# A nanobody against a Novosphingobium DUF3168 protein

The starting design is a 113-residue nanobody that sits across strands and neighbouring loops of its target, a DUF3168 domain-containing protein from Novosphingobium.

Target sequence: MTTPLAPALPTRTEIIRRLRADPDLAALVASRIYPGKLPNARAFPFVMVPAPISQPRQYDGGSGGADLSGVVHCFTAPIASLPDPEKGAADINAHVVRILGETDTLIAGGASLSITAGRAMVMRDPDEADGWHGVVTYGASAS

Starting design: QVQLVESGGGLVQPGRSLRLSCAASGYTVSDNYFAWYRQAPGKQRELVASIFDEGFTRYADSVKGRFTISRDNGKNTVYLQMNSLKPEDTAVYYCNVFGQDYWGQGTQVTVSS

Computed backbone of the complex, before any changes:
């Protein structure tokens, strides 16, 4: 198979590139956007970008691609610069939704990637006093 | 293709332990944020525990201190160690990638004297 067999990691790489390039998101989370391993000492707020699920489209050899689904997470806590961490999580989510909806791009292996944000929600982080967990689901097509 | 297979459930007496396993294929466990959920009869499915890496785990208040989520990246498997089981832990337990709407068959845990 000459097309990318596993676009999940290239898709995560592109999402992280978009997130890191945005100055409004950087004003909230700085460089704290993590794909697979969190640093031992980490500061709030931060973003986590796990790999998406990839479902290959198994047509003939000339028209494959994949459908992907995933989640972008953020975590906030009360710190001096973020006294309202629930709002902070909602604000980070809103930037993520905007950033994911940017113009289609090519990813490694030459596939065109189109991403659509799905649901955005904020919930309590049960392990952090007054902490909040923002979630943005997304779907993507690599073709 | 992507598959998650839960195992390790059973019938146990209160105060005993079980270890659940979630074998993943088509995923790489170290690249994903995994969670265990449970659904008791007549109740909504609830998040029990989640793991992004060994230093980042989360637990529902009802299981904190009794349950431990862990992973073995070499076996591509996620575990839930359930200690000091109570009748209210009775449920079907599911593993999933956090936020995904895919659900397998789950594994039944019944805690009864």
């Amino acid at each position: 198979m000459t097309t990318p067999l596993a676009p999940a990691l290239p898709t995560r790489t592109e999402i992280i590139r978009r997130l890191r390039a945005d100055p409004d998101l950087a004003a909230l989370v700085a460089s704290r956007i993590y794909p697979g391993k969190l640093p031992n000492a980490r500061a709030f707020p931060f973003v986590m970008v796990p790999a998406p699920i990839s479902q290959p489209r198994q047509y003939d050899g000339g028209s494959g691609g994949a459908d992907l689904s995933g989640v972008v997470h953020c975590f906030t806590a009360p710190i001096a610069s973020l006294p309202d961490p629930e709002k902070g999580a909602a604000d980070i989510n809103a930037h993520v939704v905007r950033i994911l909806g940017e113009t289609d791009t090519l990813i490694a292996g030459g596939a065109s990637l189109s991403i659509t944000a799905g649901r955005a929600m904020v919930m309590r982080d049960p392990d952090e006093a007054d902490g909040w967990h923002g979630v943005v689901t997304y779907g993507a097509s690599a073709s | 293709q992507v598959q998650l297979v839960e195992s390790g459930g059973g019938l146990v007496q209160p105060g005993r332990s079980l270890r659940l396993s979630c074998a993943a294929s088509g995923y790489t466990v170290s690249d994903n944020y995994f969670a265990w959920y449970r659904q008791a009869p007549g109740k909504q499915r609830e998040l029990v525990a989640s793991i992004f890496d060994e230093g980042f785990t989360r637990y529902a208040d009802s299981v904190k201190g009794r349950f431990t989520i862990s992973r073995d990246n070499g076996k591509n498997t996620v575990y839930l160690q359930m200690n000091s089981l109570k009748p209210e832990d009775t449920a079907v337990y599911y593993c999933n990638v956090f936020g995904q709407d895919y659900w397998g068959q789950g594994t039944q845990v019944t805690v009864s004297s």

All structures and binding effects described here come from computational prediction, with nothing measured at the bench. Numbering is sequential along each chain and follows no antibody scheme.

In the binder's CDR1, Tyr27 lies against target Ile53, Asp31 pairs with target Arg12, and Tyr33 rests on target Met48 and His73. CDR2 sets Phe52 and Phe56 around target Leu38 and Met48, while binder Arg58 and framework Lys64 meet the target's acidic Asp125–Asp127 loop. In CDR3, Phe98 contacts target His73 and His133, and Gln100 hydrogen-bonds to target Ser69. Each mutant is made from, and compared with, the best design so far, called the parent sequence.

## The aromatic centre

The Phe52→Trp variant is predicted to be a stronger binder than the parent sequence. Phe52, in CDR2, lies against target Gly36, Leu38, Met48 and Pro50. Tryptophan keeps these contacts, reaches target Pro35 and hydrogen-bonds to the backbone of target Gly36. Its larger ring and indole NH, a donor that phenylalanine lacks, probably explain the gain, which comes although binder Arg58 loses its salt bridge to target Asp127. Trp52 is carried forward.

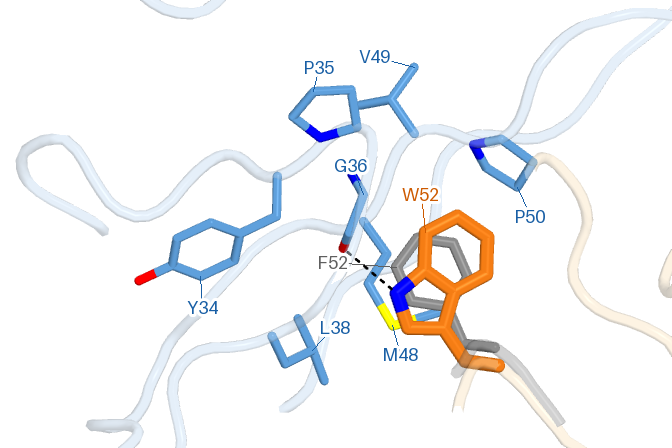
Phe52→Trp beside target Pro35, Gly36, Leu38, Met48 and Pro50, with the old side chain in gray, the new one in orange and target residues in blue. Throughout, dashed lines are the polar contacts of just the one model drawn; the text follows the consensus of the predictions, so the two can differ.

Looking at Tyr33→Val with Phe98→Tyr today. Predicted call: greatly reduces binding. In the parent, Tyr33 covers target Met48, His73 and Phe75, and Phe98 covers target His73, Met123 and His133. The mutant cannot be placed reliably on the target. Valine may leave a gap where the ring was, and the new hydroxyl at 98 may be buried without a partner, but the two effects cannot be separated.

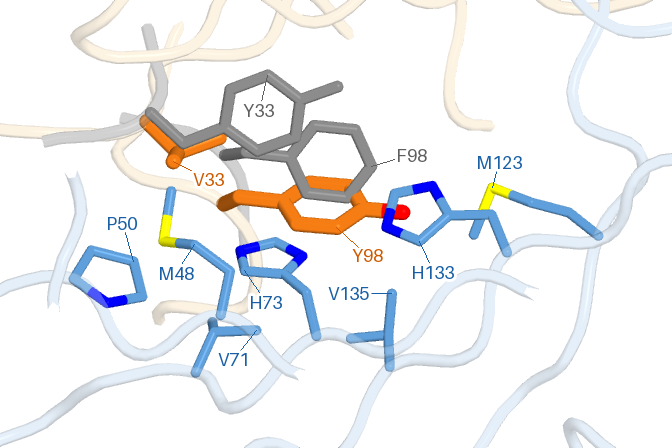
Tyr33→Val and Phe98→Tyr with target Met48, His73, Met123 and His133.

The predicted effect of Tyr33→Lys, Trp52→Ile and Gly55→Lys on binding is strongly detrimental. These replacements remove both the Tyr33 and Trp52 rings from target Met48, along with the donor to target Gly36. They also add a positive charge where the binder's Gly55 backbone hydrogen-bonds to target Arg42. No dependable pose emerges, so lost packing and charge repulsion are only plausible causes.

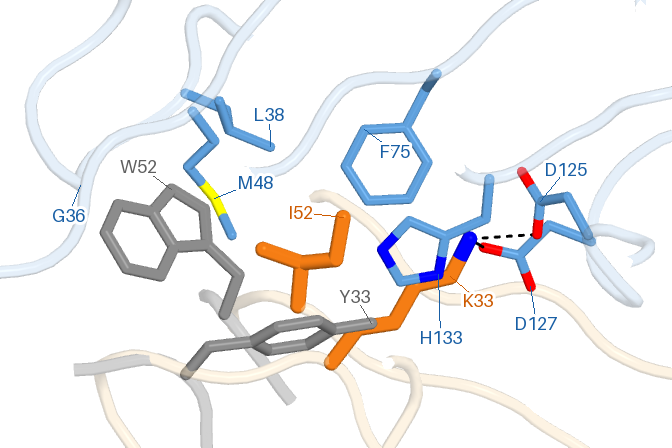
Trp52→Ile and Tyr33→Lys with target Gly36, Leu38, Met48 and Phe75.

The mutant combining Tyr27→Val, Gly55→Pro and Phe56→Tyr is modelled as a much weaker binder than the parent sequence. Val27 still meets target Ile53, but Pro55 loses the backbone hydrogen bond to target Arg42. Tyr56 keeps target Leu38 and Phe46 while giving up Arg42, Met48 and Phe75. Elsewhere, binder Gln100 gains target Gly70, but binder Asp31, Trp52 and Asp53 lose their links to target Arg12, Pro35 and Leu38, respectively. A rigid proline or an extra hydroxyl could be unseating CDR2.

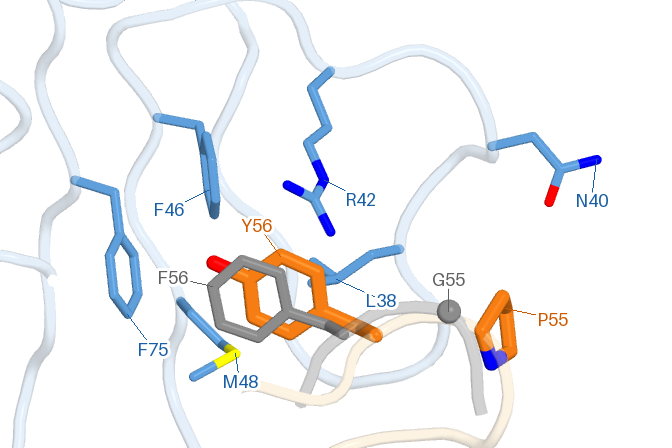
Phe56→Tyr and Gly55→Pro near target Leu38, Arg42, Phe46, Met48 and Phe75.

Next is Tyr27→Ile with Phe98→Ile. Predicted call: sharply reduces binding. The nanobody adopts a different pose, in which position 27 no longer holds target Ile53. Ile98 keeps target Met123 but loses His73 and His133. A branched side chain may be a poor substitute for a flat ring against these histidines, though either replacement could drive the shift.

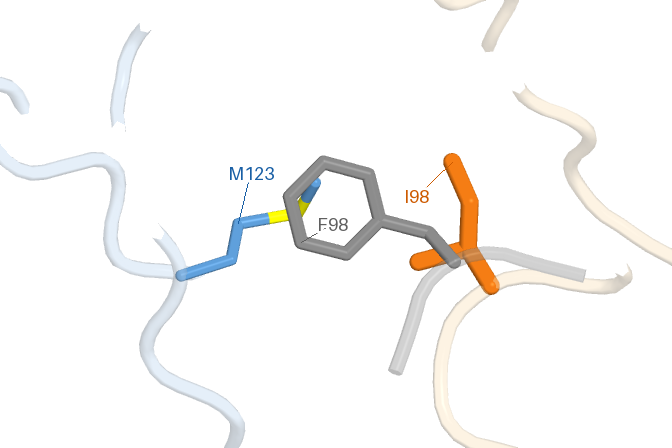
Phe98→Ile beside target Met123, with the old binder laid onto the new pose.

## CDR3 and the far end of CDR2

The computed effect of Tyr102→Arg on binding is strongly detrimental. Tyr102, in CDR3, has no lasting contact with the target, yet the mutant finds no reliable pose. The contacts do not explain this result.

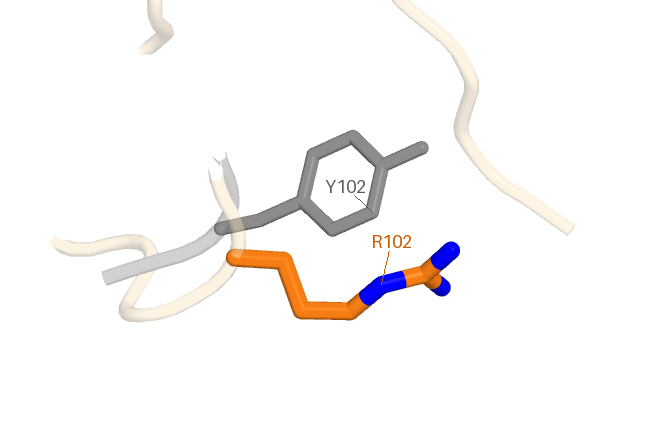
Tyr102→Arg laid onto the parent's pose, with no target residue close enough to draw.

The Gly99→Asp variant is expected to be a far weaker binder than the parent sequence. Gly99, in CDR3, just grazes target Val71 and Thr137, and the mutant's placement is uncertain. There may be little room or water for a carboxylate here, or the loop may need glycine's backbone freedom.

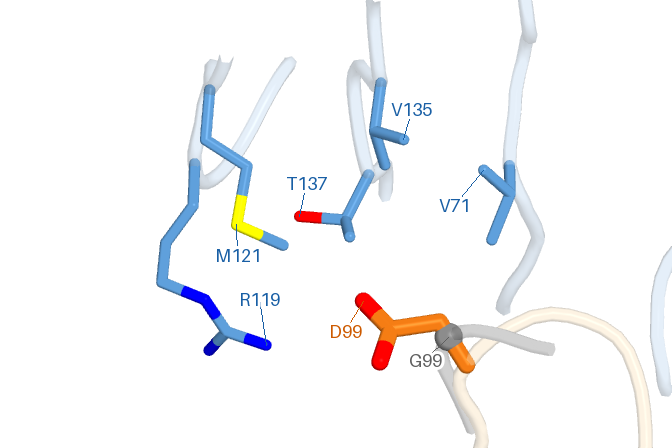
Gly99→Asp laid onto the parent's pose, near target Val71, Arg119 and Thr137.

Looking at Tyr59→Pro today. Predicted call: greatly reduces binding. Tyr59 only brushes target Pro126 and Asp127, so little direct contact is at stake, but no convincing complex forms. Proline lacks a backbone NH and may distort the stretch that presents binder Arg58 to the target's acidic loop.

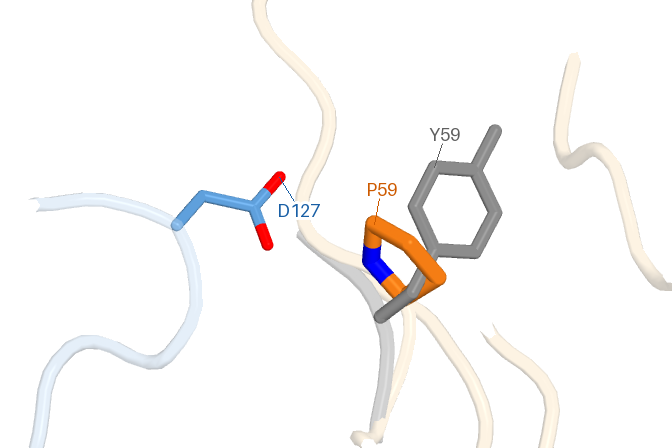
Tyr59→Pro laid onto the parent's pose, beside target Asp127.

The predicted effect of Gln100→Leu with Tyr102→Arg is favorable for binding. Gln100 touches target Ile53 and hydrogen-bonds to target Ser69. Leucine trades these contacts for packing along target Ser69, Gly70 and Val71, while Arg102 merely skims target Gln55. Binder Arg58 also gains target Pro126, and binder Phe56 loses target Arg42.

Since Arg102 alone fares badly in the same parent, Leu100 is what turns the result around, perhaps because a nonpolar side chain suits this strand. Whether Arg102 helps alongside it is unknown. Both replacements are carried forward.

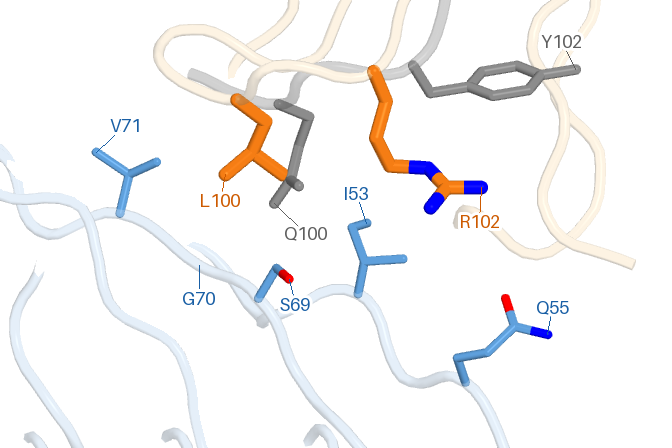
Gln100→Leu and Tyr102→Arg with target Ile53, Gln55, Ser69, Gly70 and Val71.

## CDR1 and the rim

The mutant carrying Tyr27→Glu and Thr57→Val is predicted to be a much weaker binder than the parent sequence. Tyr27 leans on target Ile53, whereas Thr57, in CDR2, hardly reaches target Asp127. The mutant has no trustworthy pose. A charge is a poor match for an isoleucine surface, but the loss of threonine's hydroxyl may also matter.

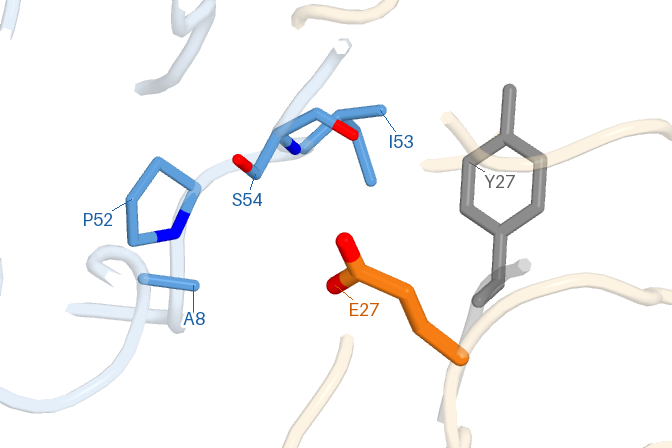
Tyr27→Glu laid onto the parent's pose, near target Pro52, Ile53 and Ser54.

Next is Tyr27→Gly with Asp31→Thr. Predicted call: greatly reduces binding. Glycine removes the ring that covers target Ile53. In this parent, Asp31 rests against target Ala51 and shares a backbone hydrogen bond with it. The mutant does not settle into a clear pose, possibly because a flexible glycine and a branched threonine reshape CDR1.

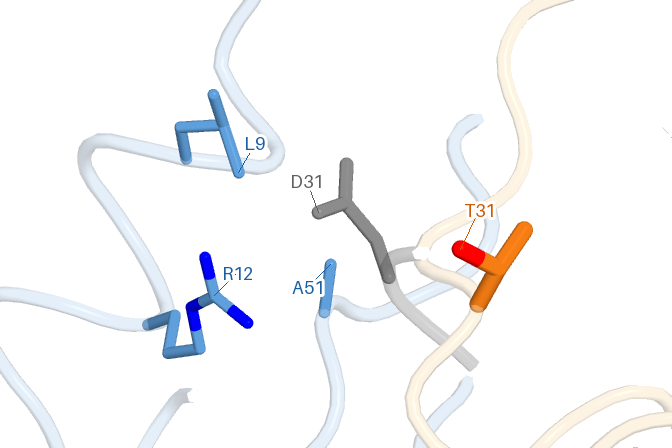
Asp31→Thr laid onto the parent's pose, with target Leu9, Arg12 and Ala51.

The modelled effect of Gly55→Ser on binding is neutral. Gly55 makes only glancing contact with target Arg42 in this parent. Serine hydrogen-bonds to that arginine, and binder Leu100 picks up target Ile53. The new bond may do little more than replace one to water. The parent keeps Gly55.

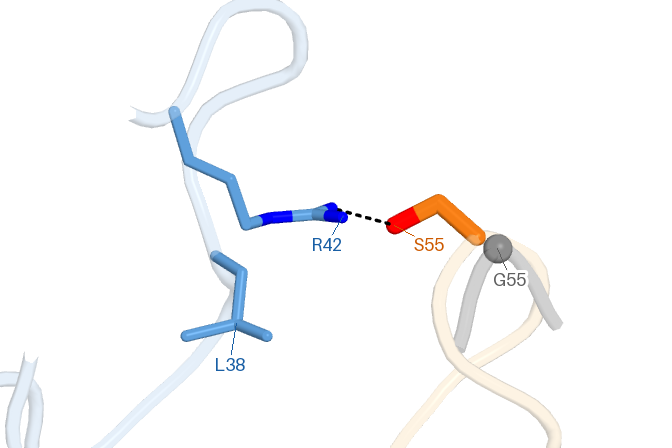
Gly55→Ser beside target Leu38 and Arg42.

The variant with Thr28→Ser, Asn32→Glu and Phe34→Met is computed to be a stronger binder than the parent sequence. CDR1 positions 28 and 34 have no persistent target contact before or after. Asn32 lightly touches target Pro50, Ala51 and Ile53, whereas Glu32 packs against that isoleucine, as binder Val97 and Leu100 now do too. Fuller enclosure of target Ile53, helped by glutamate's extra methylene, may explain the gain, but no single replacement can be credited. All three are carried forward.

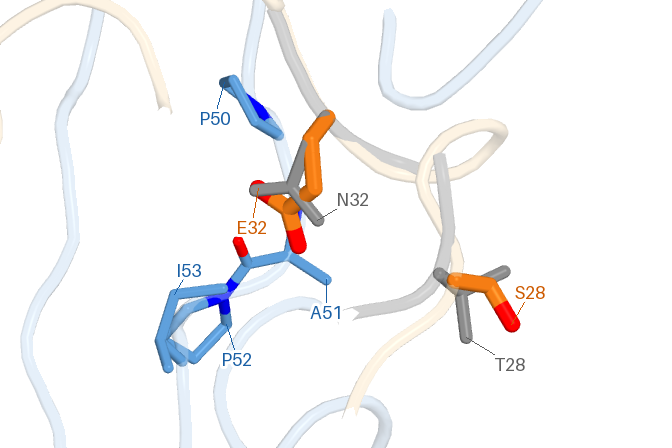
Asn32→Glu and Thr28→Ser with target Pro50, Ala51, Pro52 and Ile53.

## Around target Met48 and Leu38

Looking at Asp31→Glu with Tyr33→Arg today. Predicted call: sharply reduces binding. Here Asp31 forms a salt bridge with target Arg12 and a backbone hydrogen bond with target Ala51, while Tyr33 lies on target Met48 and His73. The mutant cannot be positioned with confidence. Glutamate keeps the charge but changes the reach, and arginine brings charge to a site that probably prefers a ring.

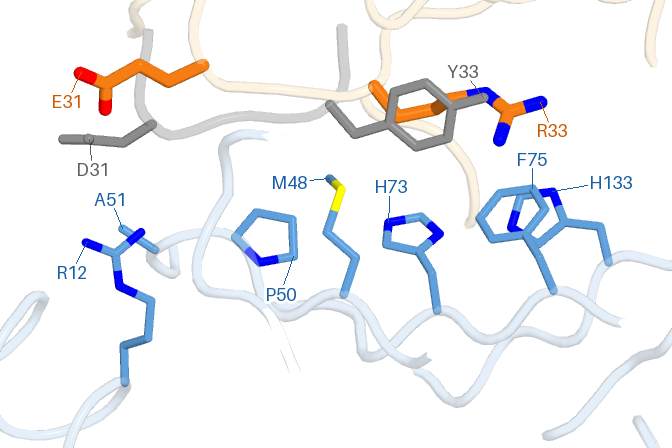
Tyr33→Arg and Asp31→Glu with target Arg12, Met48, Ala51 and His73.

The predicted effect of Tyr33→Arg, Phe56→Leu and Gly99→Ala on binding is strongly detrimental. Besides the Tyr33 ring, this mutant loses the ring that spans target Leu38, Arg42, Phe46 and Phe75. It also adds a methyl where Gly99 skirts target Val71, Arg119 and Thr137. With no reliable pose, lost packing and crowding both remain possible explanations.

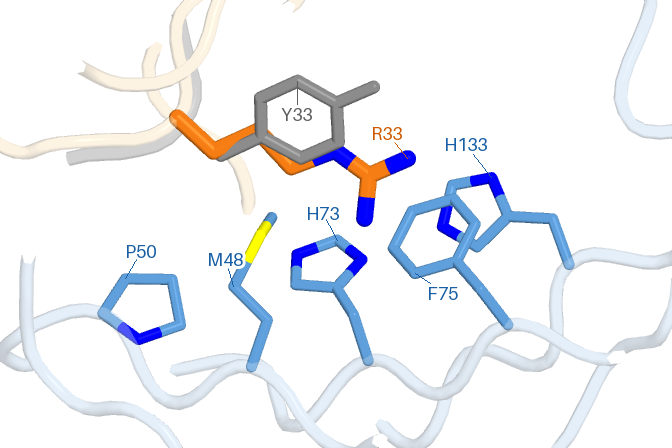
Tyr33→Arg laid onto the parent's pose, among target Met48, His73, Phe75 and His133.

The mutant pairing Asp53→Val with Phe56→Trp is expected to be a far weaker binder than the parent sequence. Binder Asp53 hydrogen-bonds to the backbone of target Leu38, which a valine side chain cannot do. Tryptophan may also be too large for the space by target Phe46 and Phe75. The mutant's pose is unresolved, so both readings are tentative.

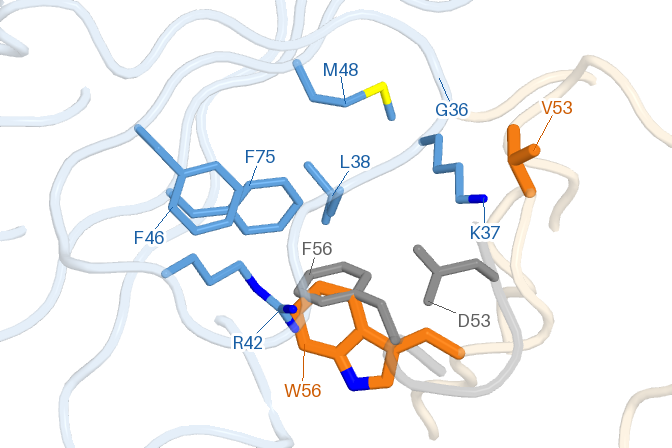
Phe56→Trp and Asp53→Val near target Lys37, Leu38, Arg42, Phe46 and Phe75.

Next is Asp53→Gly. Predicted call: greatly reduces binding. The hydrogen bond to target Leu38 disappears, and the disturbance reaches CDR1. Binder Asp31 loses its bonds to target Arg12 and Ala51, and binder Glu32 leaves target Ile53. New contacts, from binder Tyr27 to the target Ala51 backbone and from binder Asp31 to target Lys37, do not appear to compensate. This single replacement suggests that Asp53 helps align the wider interface.

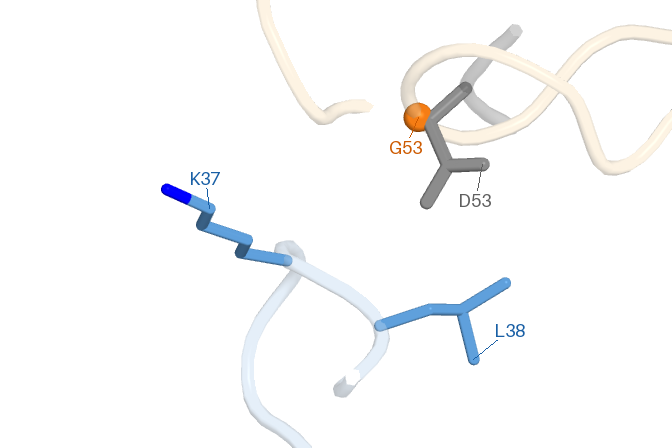
Asp53→Gly beside target Lys37 and Leu38.

## The whole interface

The best design carries Thr28→Ser, Asn32→Glu, Phe34→Met, Phe52→Trp, Gln100→Leu and Tyr102→Arg. It is predicted to bind far better than the starting design, and its interface is modelled with confidence.

Final design: QVQLVESGGGLVQPGRSLRLSCAASGYSVSDEYMAWYRQAPGKQRELVASIWDEGFTRYADSVKGRFTISRDNGKNTVYLQMNSLKPEDTAVYYCNVFGLDRWGQGTQVTVSS

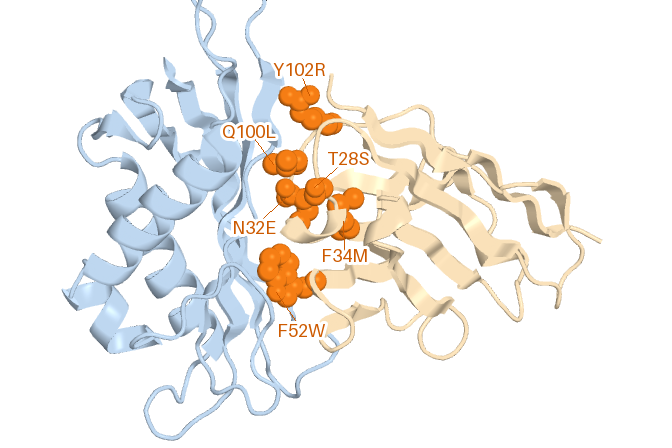
The final complex, with the target in pale blue, the binder in pale orange and side chains that differ from the start as orange spheres.

The predictions favor an aromatic centre on the binder: Tyr33 and Phe98 around target His73, Phe56 against target Leu38, Phe46 and Phe75, and Trp52 both packing and hydrogen-bonding at target Gly36. Of these, only Trp52 is supported by an isolated replacement. They also favor leucine at binder position 100, along target Ser69 to Val71, and side-chain carbon gathered around target Ile53, supplied by binder Val2, Tyr27, Glu32, Val97 and Leu100.

Around this centre, the favored design keeps its polar anchors: binder Asp53 at the target Leu38 backbone, binder Asp31 at target Arg12, and binder Arg58 and Lys64, neither of them varied, at the target's acidic loop.

The predictions disfavor removing the binder's Asp53 side chain, or placing aspartate at 99 or proline at 59. Every combination that replaces binder Tyr27, Tyr33, Phe56 or Phe98 also fares badly. An added hydrogen bond from binder Ser55 brings no predicted gain, and binder Arg102 is tolerated alongside Leu100 but not on its own.